Client: The target is Control of competence regulator ComK, YlbF/YmcA, from Thermoactinomycetaceae: MMTPAYEIRFDERLGIDRPLLHVEYEELPEELRQEFELKCQEVCARIPERIKCLEQEYLDRYEALKEAEDDETFYRLTDEMNDLSKTICDLNILFLYIEGTFLASSVHA

The starting antibody Fv is: VH: QVQLVQSGAEVKKPGSSVKVSCKASGGNLIISLTSWVRQAPGQGLEWMGGIYPLFDITNYAQKFQGRVTITADESSAYMELSSLRSEDTAVYYCATGEYLLLILLLVYWGQGTLVTVSS VL: DIQMTQSPSTLSASVGDRVTITCRASQNIGSSLAWYQQKPGKAPNLLIYKASNLQTGVPSRFSGSGSGTEFTLTISSLQPDDLATYYCQQYSSLATFGQGTKVEVK

The two are predicted to dock like this:
Amino acid sequence: MMTPAYEIRFDERLGIDRPLLHVEYEELPEELRQEFELKCQEVCARIPERIKCLEQEYLDRYEALKEAEDDETFYRLTDEMNDLSKTICDLNILFLYIEGTFLASSVHA
Amino acid sequence: QVQLVQSGAEVKKPGSSVKVSCKASGGNLIISLTSWVRQAPGQGLEWMGGIYPLFDITNYAQKFQGRVTITADESSAYMELSSLRSEDTAVYYCATGEYLLLILLLVYWGQGTLVTVSS
Amino acid sequence: DIQMTQSPSTLSASVGDRVTITCRASQNIGSSLAWYQQKPGKAPNLLIYKASNLQTGVPSRFSGSGSGTEFTLTISSLQPDDLATYYCQQYSSLATFGQGTKVEVK
């Protein structure tokens, strides 16, 4: 099977599809580059809603943590909040990376 | 959805410090990027800095580095400006974005706090 | 620091006029530009983000265009409610405002 120039792969931890290049971005032919950029726009459009979902999960645990009365509940909630925080951070980084690397010089109406 | 209410006007002497507060309702500032922007009388807007507590990120504009301290908790943000001079007379605004991306879009604004620095 | 320069500093126009305000960045900022409206005694309001996207609730007579270093805000038919000072702001690296453009009635 021939390796495509790029693919869109579901990232299970982040809960979204993300782009993966198999060649340098500058080596993409113009028509394929335009297709890739359109898919990157679609990914970036989905990231804010995914972050919003994760924020609500974080806030739910934040409120529950205020009422935790035992160590086991406290540590479990704290671990879950740390994982959510890391995922939200990585989604922000991915968004900024795609915008800055693949979409920075393009304005599509 | 988010409403920001700031503390009242202050009159300060040169060399002192001021701390302006910004109370949020309808949101949680731990997961918000909160900025401070000032505006001297008859002048334009000037971004001073911002804080994003979830990621433990605080950034200051170079002009204010060393004189400004921005802090926040879930309901309130604070901006403290030290070594005040008459040029620091301005209205000080807090503002937040609409979502958690590290993008400085200022969607929700407080009403502003007038700080007057005079001898 | 990214410098933002607006022109003109003051603009006199009549109700119904087409108004154009320009903003120039000292370096390429892509489309990471916002426009704000501020009326006397009030906090600024976000009008446009990402150079051309209207914020929810902003009248369609407002539009934005540009990318890279040159940007414009256009009011297609000036209304009395549009008499205000307008600011551009880059958000490519931290935040920087232009000096503002005051729109007055002729």

Consultant: These structures and binding effects are model predictions, so experiments might show something different.

Client: Numbering each chain sequentially, what does heavy-chain Ile31 to Val do?

Consultant: It is predicted to stabilize the complex. In CDR-H1, isoleucine rests against target Glu55, Tyr58 and Leu59. Valine, a carbon shorter, gives up Tyr58 but keeps the others, and may fit more comfortably against this helix. This mutant becomes the parent sequence.

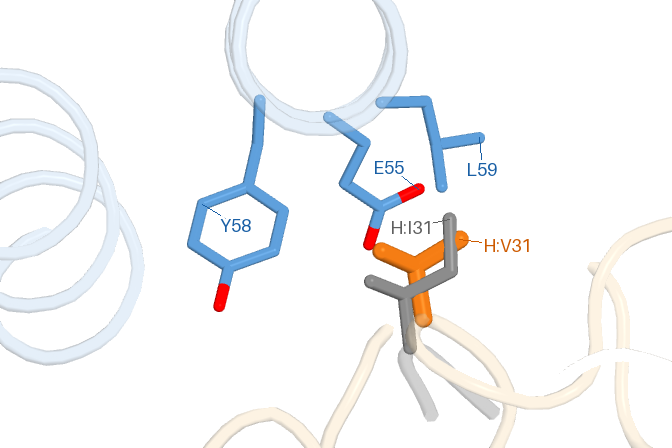
Heavy-chain Ile31 (gray) to Val (orange), with target Glu55, Tyr58 and Leu59 in blue. Only one of the repeated predictions is pictured each time, with dashes for its possible hydrogen bonds; the text follows the consensus of the predictions, so the two can differ.

Client: What about heavy-chain Tyr99 to Phe with light-chain Ser52 to Thr?

Consultant: Predicted stability is essentially unchanged, so the parent sequence stays. Either ring in CDR-H3 lies against target Pro48, suggesting the hydroxyl adds little. Neither light-chain residue, in CDR-L2, has a lasting target contact. Heavy-chain framework residue Glu74 loses contact with target Tyr62.

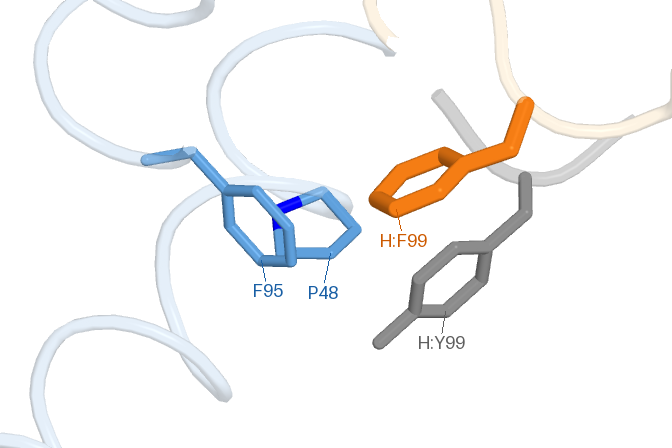
Heavy-chain Tyr99 to Phe, with target Pro48 and Phe95.

Client: And heavy-chain Tyr99 to Ser with Ile103 to Arg?

Consultant: This mutant is expected to be a stronger binder. Serine leaves target Pro48 and grazes Glu55. Arginine, like isoleucine, brushes target Phe95 and Leu96, but also just reaches the oppositely charged Glu99. Heavy-chain Ile30 gains target Leu59, while heavy-chain Glu74 loses target Tyr62. Both mutations carry forward, their separate contributions unknown.

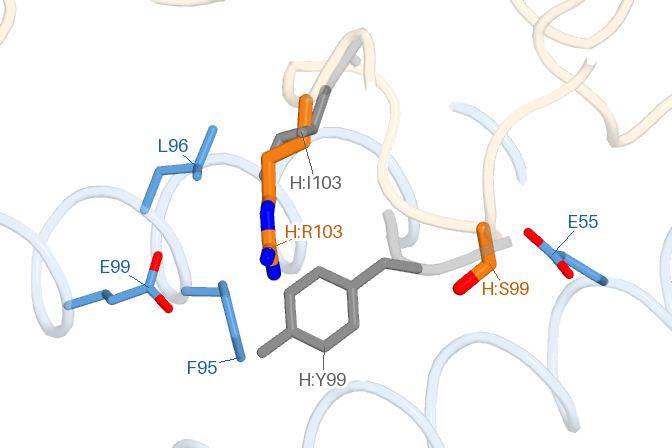
Heavy-chain Tyr99 to Ser and Ile103 to Arg, with the old binder overlaid on the new pose, beside target Glu55, Phe95, Leu96 and Glu99.

Client: How does heavy-chain Val31 to Lys with Leu54 to Phe fare?

Consultant: It is predicted to destabilize the complex greatly, and is dropped. Lysine trades valine's packing for a salt bridge to target Glu55. In CDR-H2, phenylalanine meets target Tyr58 and Ser85 but loses leucine's Ile88 contact and backbone hydrogen bond to Ser85. The binder shifts, and heavy-chain Asn28 and Ile30 leave target Leu59. The salt bridge apparently cannot repay these losses.

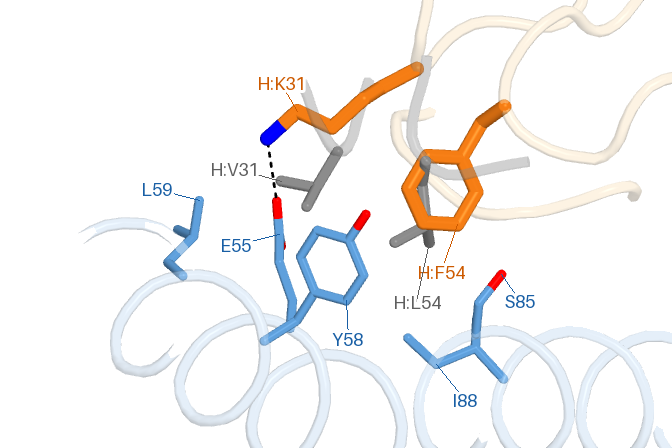
Heavy-chain Val31 to Lys and Leu54 to Phe, with target Glu55, Tyr58, Leu59, Ser85 and Ile88.

Client: What about heavy-chain Tyr52 to Asp with Leu54 to Ile?

Consultant: A much weaker binder is expected, so neither is kept. In the parent sequence, Tyr52 skims target Glu55 and Leu54 sits against target Tyr58 and Ile88. The mutant cannot be placed reliably, so repulsion between aspartate and Glu55 is only a possibility.

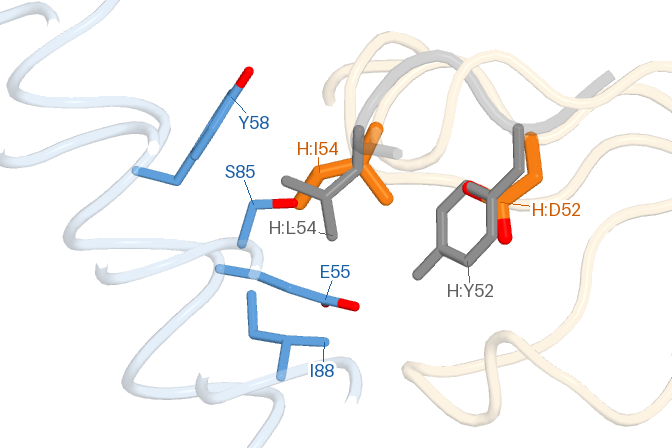
Heavy-chain Tyr52 to Asp and Leu54 to Ile, with target Glu55, Tyr58, Ser85 and Ile88.

Client: And heavy-chain Leu102 to Lys alone?

Consultant: That is predicted to destabilize the complex. This CDR-H3 leucine lightly touches target Asn92, whereas lysine finds no steady partner. So faint a contact hardly explains the result, though charge may be unwelcome in this largely nonpolar stretch. Leucine stays.

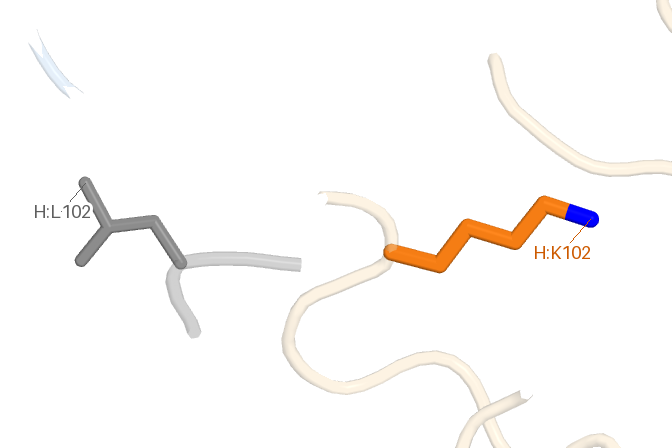
Heavy-chain Leu102 to Lys, with the old binder overlaid on the new pose.

Client: What does heavy-chain Val31 to Leu do?

Consultant: It is expected to make a far weaker binder. Valine's fit against target Glu55 and Leu59 gives way to an uncertain binding arrangement. Valine and isoleucine branch next to the backbone and leucine farther out, so shape may matter here beyond hydrophobicity. Valine remains.

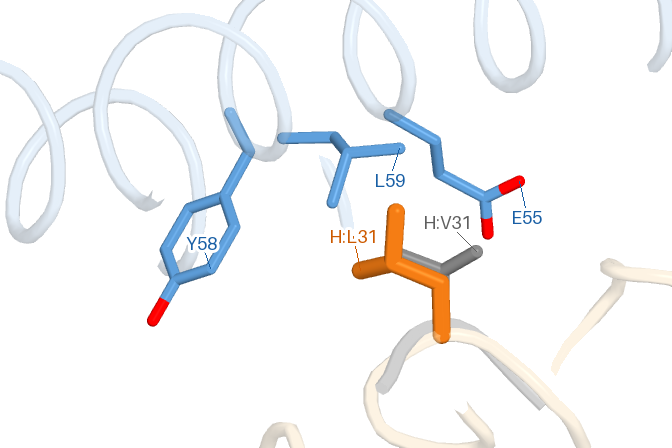
Heavy-chain Val31 to Leu, with target Glu55, Tyr58 and Leu59.

Client: How about heavy-chain Leu54 to Ser with Leu102 to Met?

Consultant: The pair is predicted to destabilize the complex severely, and is discarded. No dependable structure emerges. Serine is probably too small and polar to replace leucine against target Tyr58 and Ile88, but the mutation near target Asn92 could also contribute.

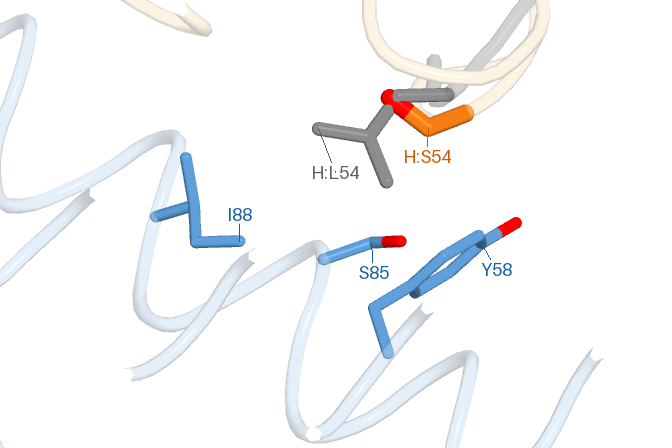
Heavy-chain Leu54 to Ser, with target Tyr58, Ser85 and Ile88.

Client: And heavy-chain Ile30 to Asp with Val31 to Leu?

Consultant: This mutant is expected to be a much weaker binder, so the parent sequence stands. Ile30 normally leans on target Leu59 and Tyr62, an unlikely home for aspartate. The new contacts are uncertain, however, and Val31 to Leu alone could account for the outcome.

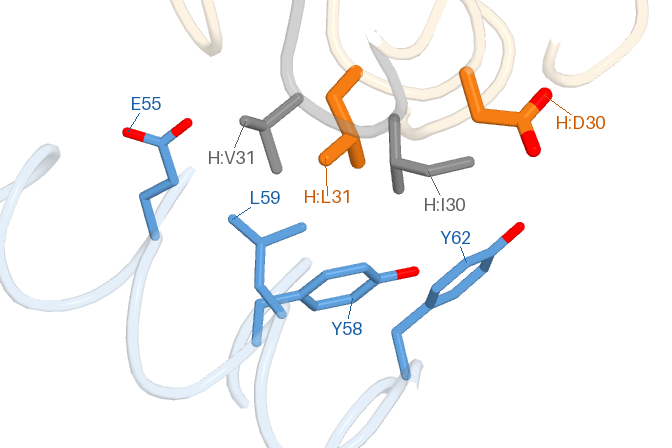
Heavy-chain Ile30 to Asp and Val31 to Leu, with target Glu55, Tyr58, Leu59 and Tyr62.

Client: What happens with heavy-chain Asn28 to Tyr and Val31 to Glu?

Consultant: Together they are predicted to destabilize the complex sharply, and neither is retained. Both parent residues contact target Leu59, while the mutant has no trustworthy placement. Glutamate might repel target Glu55, though tyrosine's bulk could matter too.

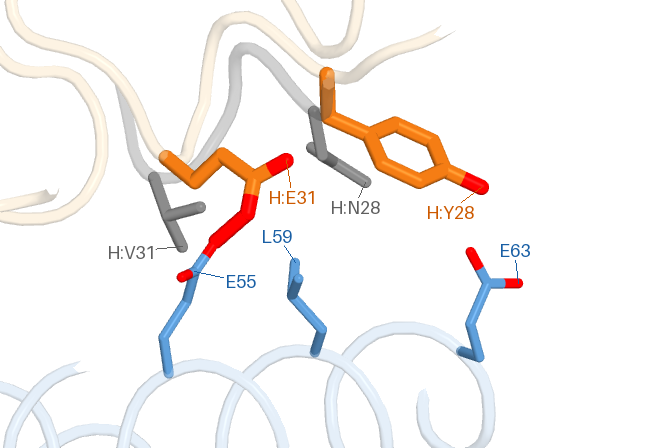
Heavy-chain Asn28 to Tyr and Val31 to Glu, with target Glu55, Leu59 and Glu63.

Client: What about heavy-chain Ile30 to Asn with Phe55 to Leu?

Consultant: A weaker binder is expected. Asparagine loses isoleucine's hold on target Leu59 and only grazes Tyr62. In CDR-H2, leucine keeps phenylalanine's contacts with target Ile88 and Cys89 and adds Ser85. Light-chain Lys50 loses its salt bridge to target Glu99. Reduced CDR-H1 packing is one plausible cause, and the pair is dropped.

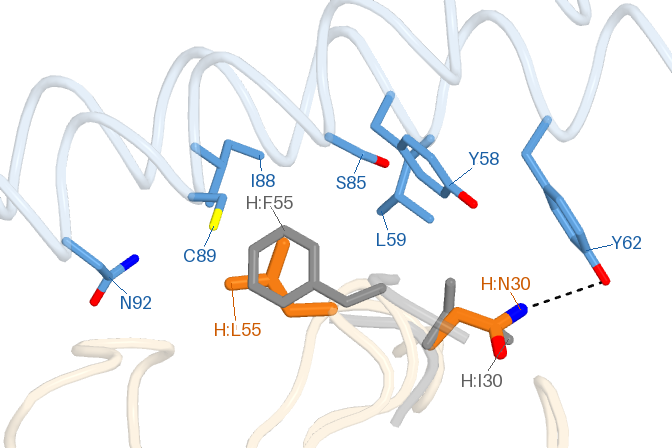
Heavy-chain Ile30 to Asn and Phe55 to Leu, with target Leu59, Tyr62, Ser85, Ile88 and Cys89.

Client: And heavy-chain Ile30 to Lys with Leu100 to Ile?

Consultant: This is predicted to destabilize the complex, leaving the parent sequence in place. The binder shifts, and its position 100 exchanges faint contacts with target Ile51 and Asn92 for packing against Pro48 and Phe95. Lysine abandons target Leu59 and Tyr62 and merely brushes Tyr58, which may outweigh that gain.

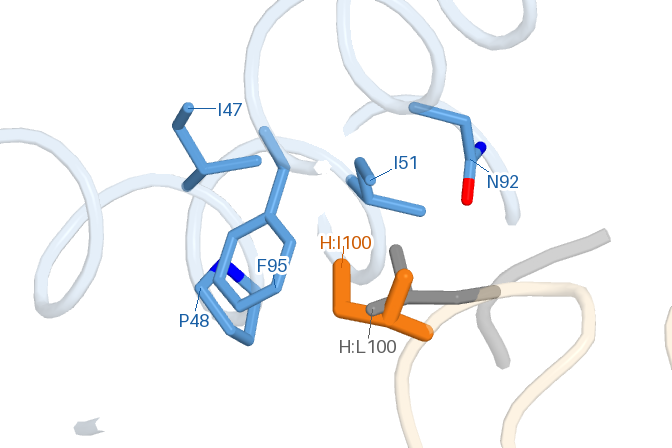
Heavy-chain Leu100 to Ile, with target Pro48, Ile51, Asn92 and Phe95.

Client: How does heavy-chain Ser32 to Gln with Leu104 to Pro fare?

Consultant: It is expected to be a stronger binder, and becomes the parent sequence. Neither position steadily contacts the target before or after, so direct contacts offer no explanation. As the binder shifts, heavy-chain Glu74 regains target Tyr62 and heavy-chain Leu101 reaches target Leu96. Heavy-chain Ile30 leaves target Leu59, and light-chain Lys50 loses its salt bridge. Proline might help shape CDR-H3, but its effect is not isolated.

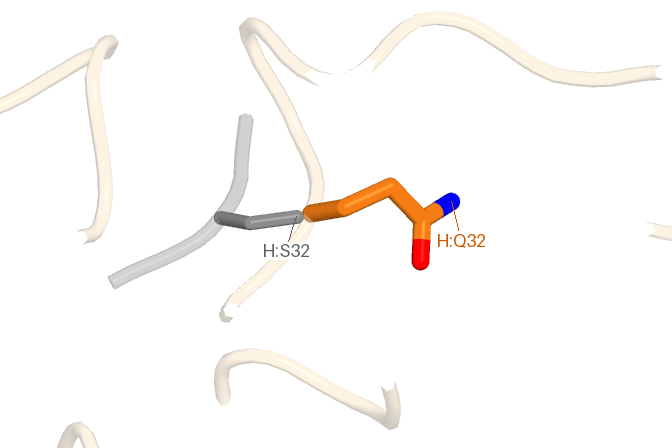
Heavy-chain Ser32 to Gln, with no target residue near enough to show.

Client: What about heavy-chain Phe55 to Tyr with Ser99 to Asn?

Consultant: They are predicted to destabilize the complex greatly, and are set aside. Asparagine preserves the hydrogen bond serine now makes to target Glu55. Tyrosine keeps target Cys89 but loses Ile88, perhaps because its hydroxyl suits that patch poorly. Heavy-chain Leu101 also loses target Leu96 and its backbone hydrogen bond to Asn92. Either mutation could be responsible.

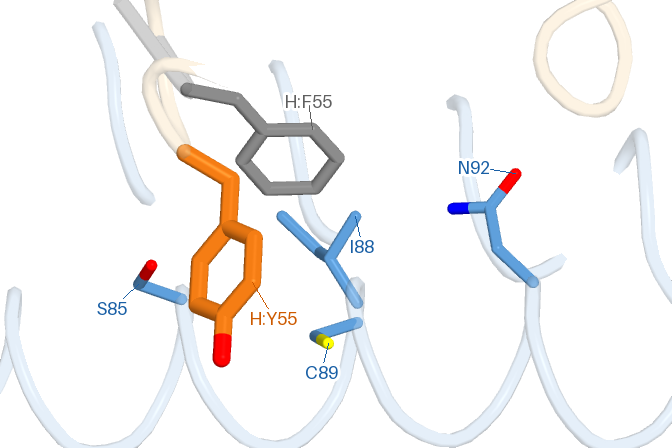
Heavy-chain Phe55 to Tyr, with target Ser85, Ile88, Cys89 and Asn92.

Client: And heavy-chain Leu100 to Phe with Val107 to Asp?

Consultant: This pair is predicted to stabilize the complex, and both carry forward. Leucine rests on target Phe95, whereas phenylalanine spans Pro48, Ile51 and Phe95, plausibly filling that hydrophobic patch better. Position 107 has no steady contact either way, though it could act indirectly. Heavy-chain Ile30 gains target Tyr58 and Leu59, and heavy-chain Leu54 settles against target Ser85, while heavy-chain Arg103 loses a salt bridge to target Glu99.

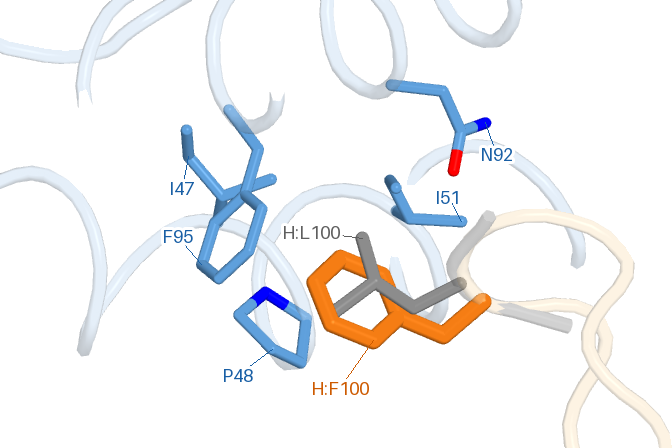
Heavy-chain Leu100 to Phe, with target Pro48, Ile51 and Phe95.

Client: Which design is best overall?

Consultant: That last mutant, which is expected to be a much stronger binder than the starting antibody. Its new heavy-chain residues are Val31, Gln32, Ser99, Phe100, Arg103, Pro104 and Asp107: VH: QVQLVQSGAEVKKPGSSVKVSCKASGGNLIVQLTSWVRQAPGQGLEWMGGIYPLFDITNYAQKFQGRVTITADESSAYMELSSLRSEDTAVYYCATGESFLLRPLLDYWGQGTLVTVSS VL: DIQMTQSPSTLSASVGDRVTITCRASQNIGSSLAWYQQKPGKAPNLLIYKASNLQTGVPSRFSGSGSGTEFTLTISSLQPDDLATYYCQQYSSLATFGQGTKVEVK

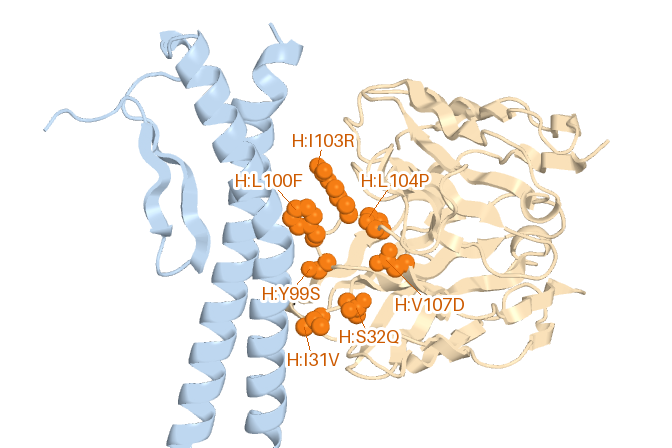
The final complex, with the target pale blue, the binder pale orange and the mutated side chains as orange spheres.

Client: So what does this target want from a binder?

Consultant: The predictions favor closely fitted nonpolar side chains along its helices. Heavy-chain Ile30 and a compact Val31, helped by Asn28, cover the surface around target Leu59. Heavy-chain Leu54 and Phe55 cover target Tyr58, Ser85, Ile88 and Cys89. An aromatic ring at heavy-chain position 100 spans target Pro48, Ile51 and Phe95, while heavy-chain Leu101 meets target Phe95 and Leu96 and makes a backbone hydrogen bond to Asn92.

Polar partners complete the modelled interface. Heavy-chain Tyr52 and Ser99 hydrogen-bond to target Glu55, and heavy-chain Glu98 and Glu74 form salt bridges with target Lys52 and Lys66, respectively.

In the heavy chain, the clearest things to avoid are leucine at 31 and lysine at 102. The predictions also disfavor polar or charged residues at 30, charge at 31, and replacing Leu54 or Phe55, although that evidence comes only from paired mutations.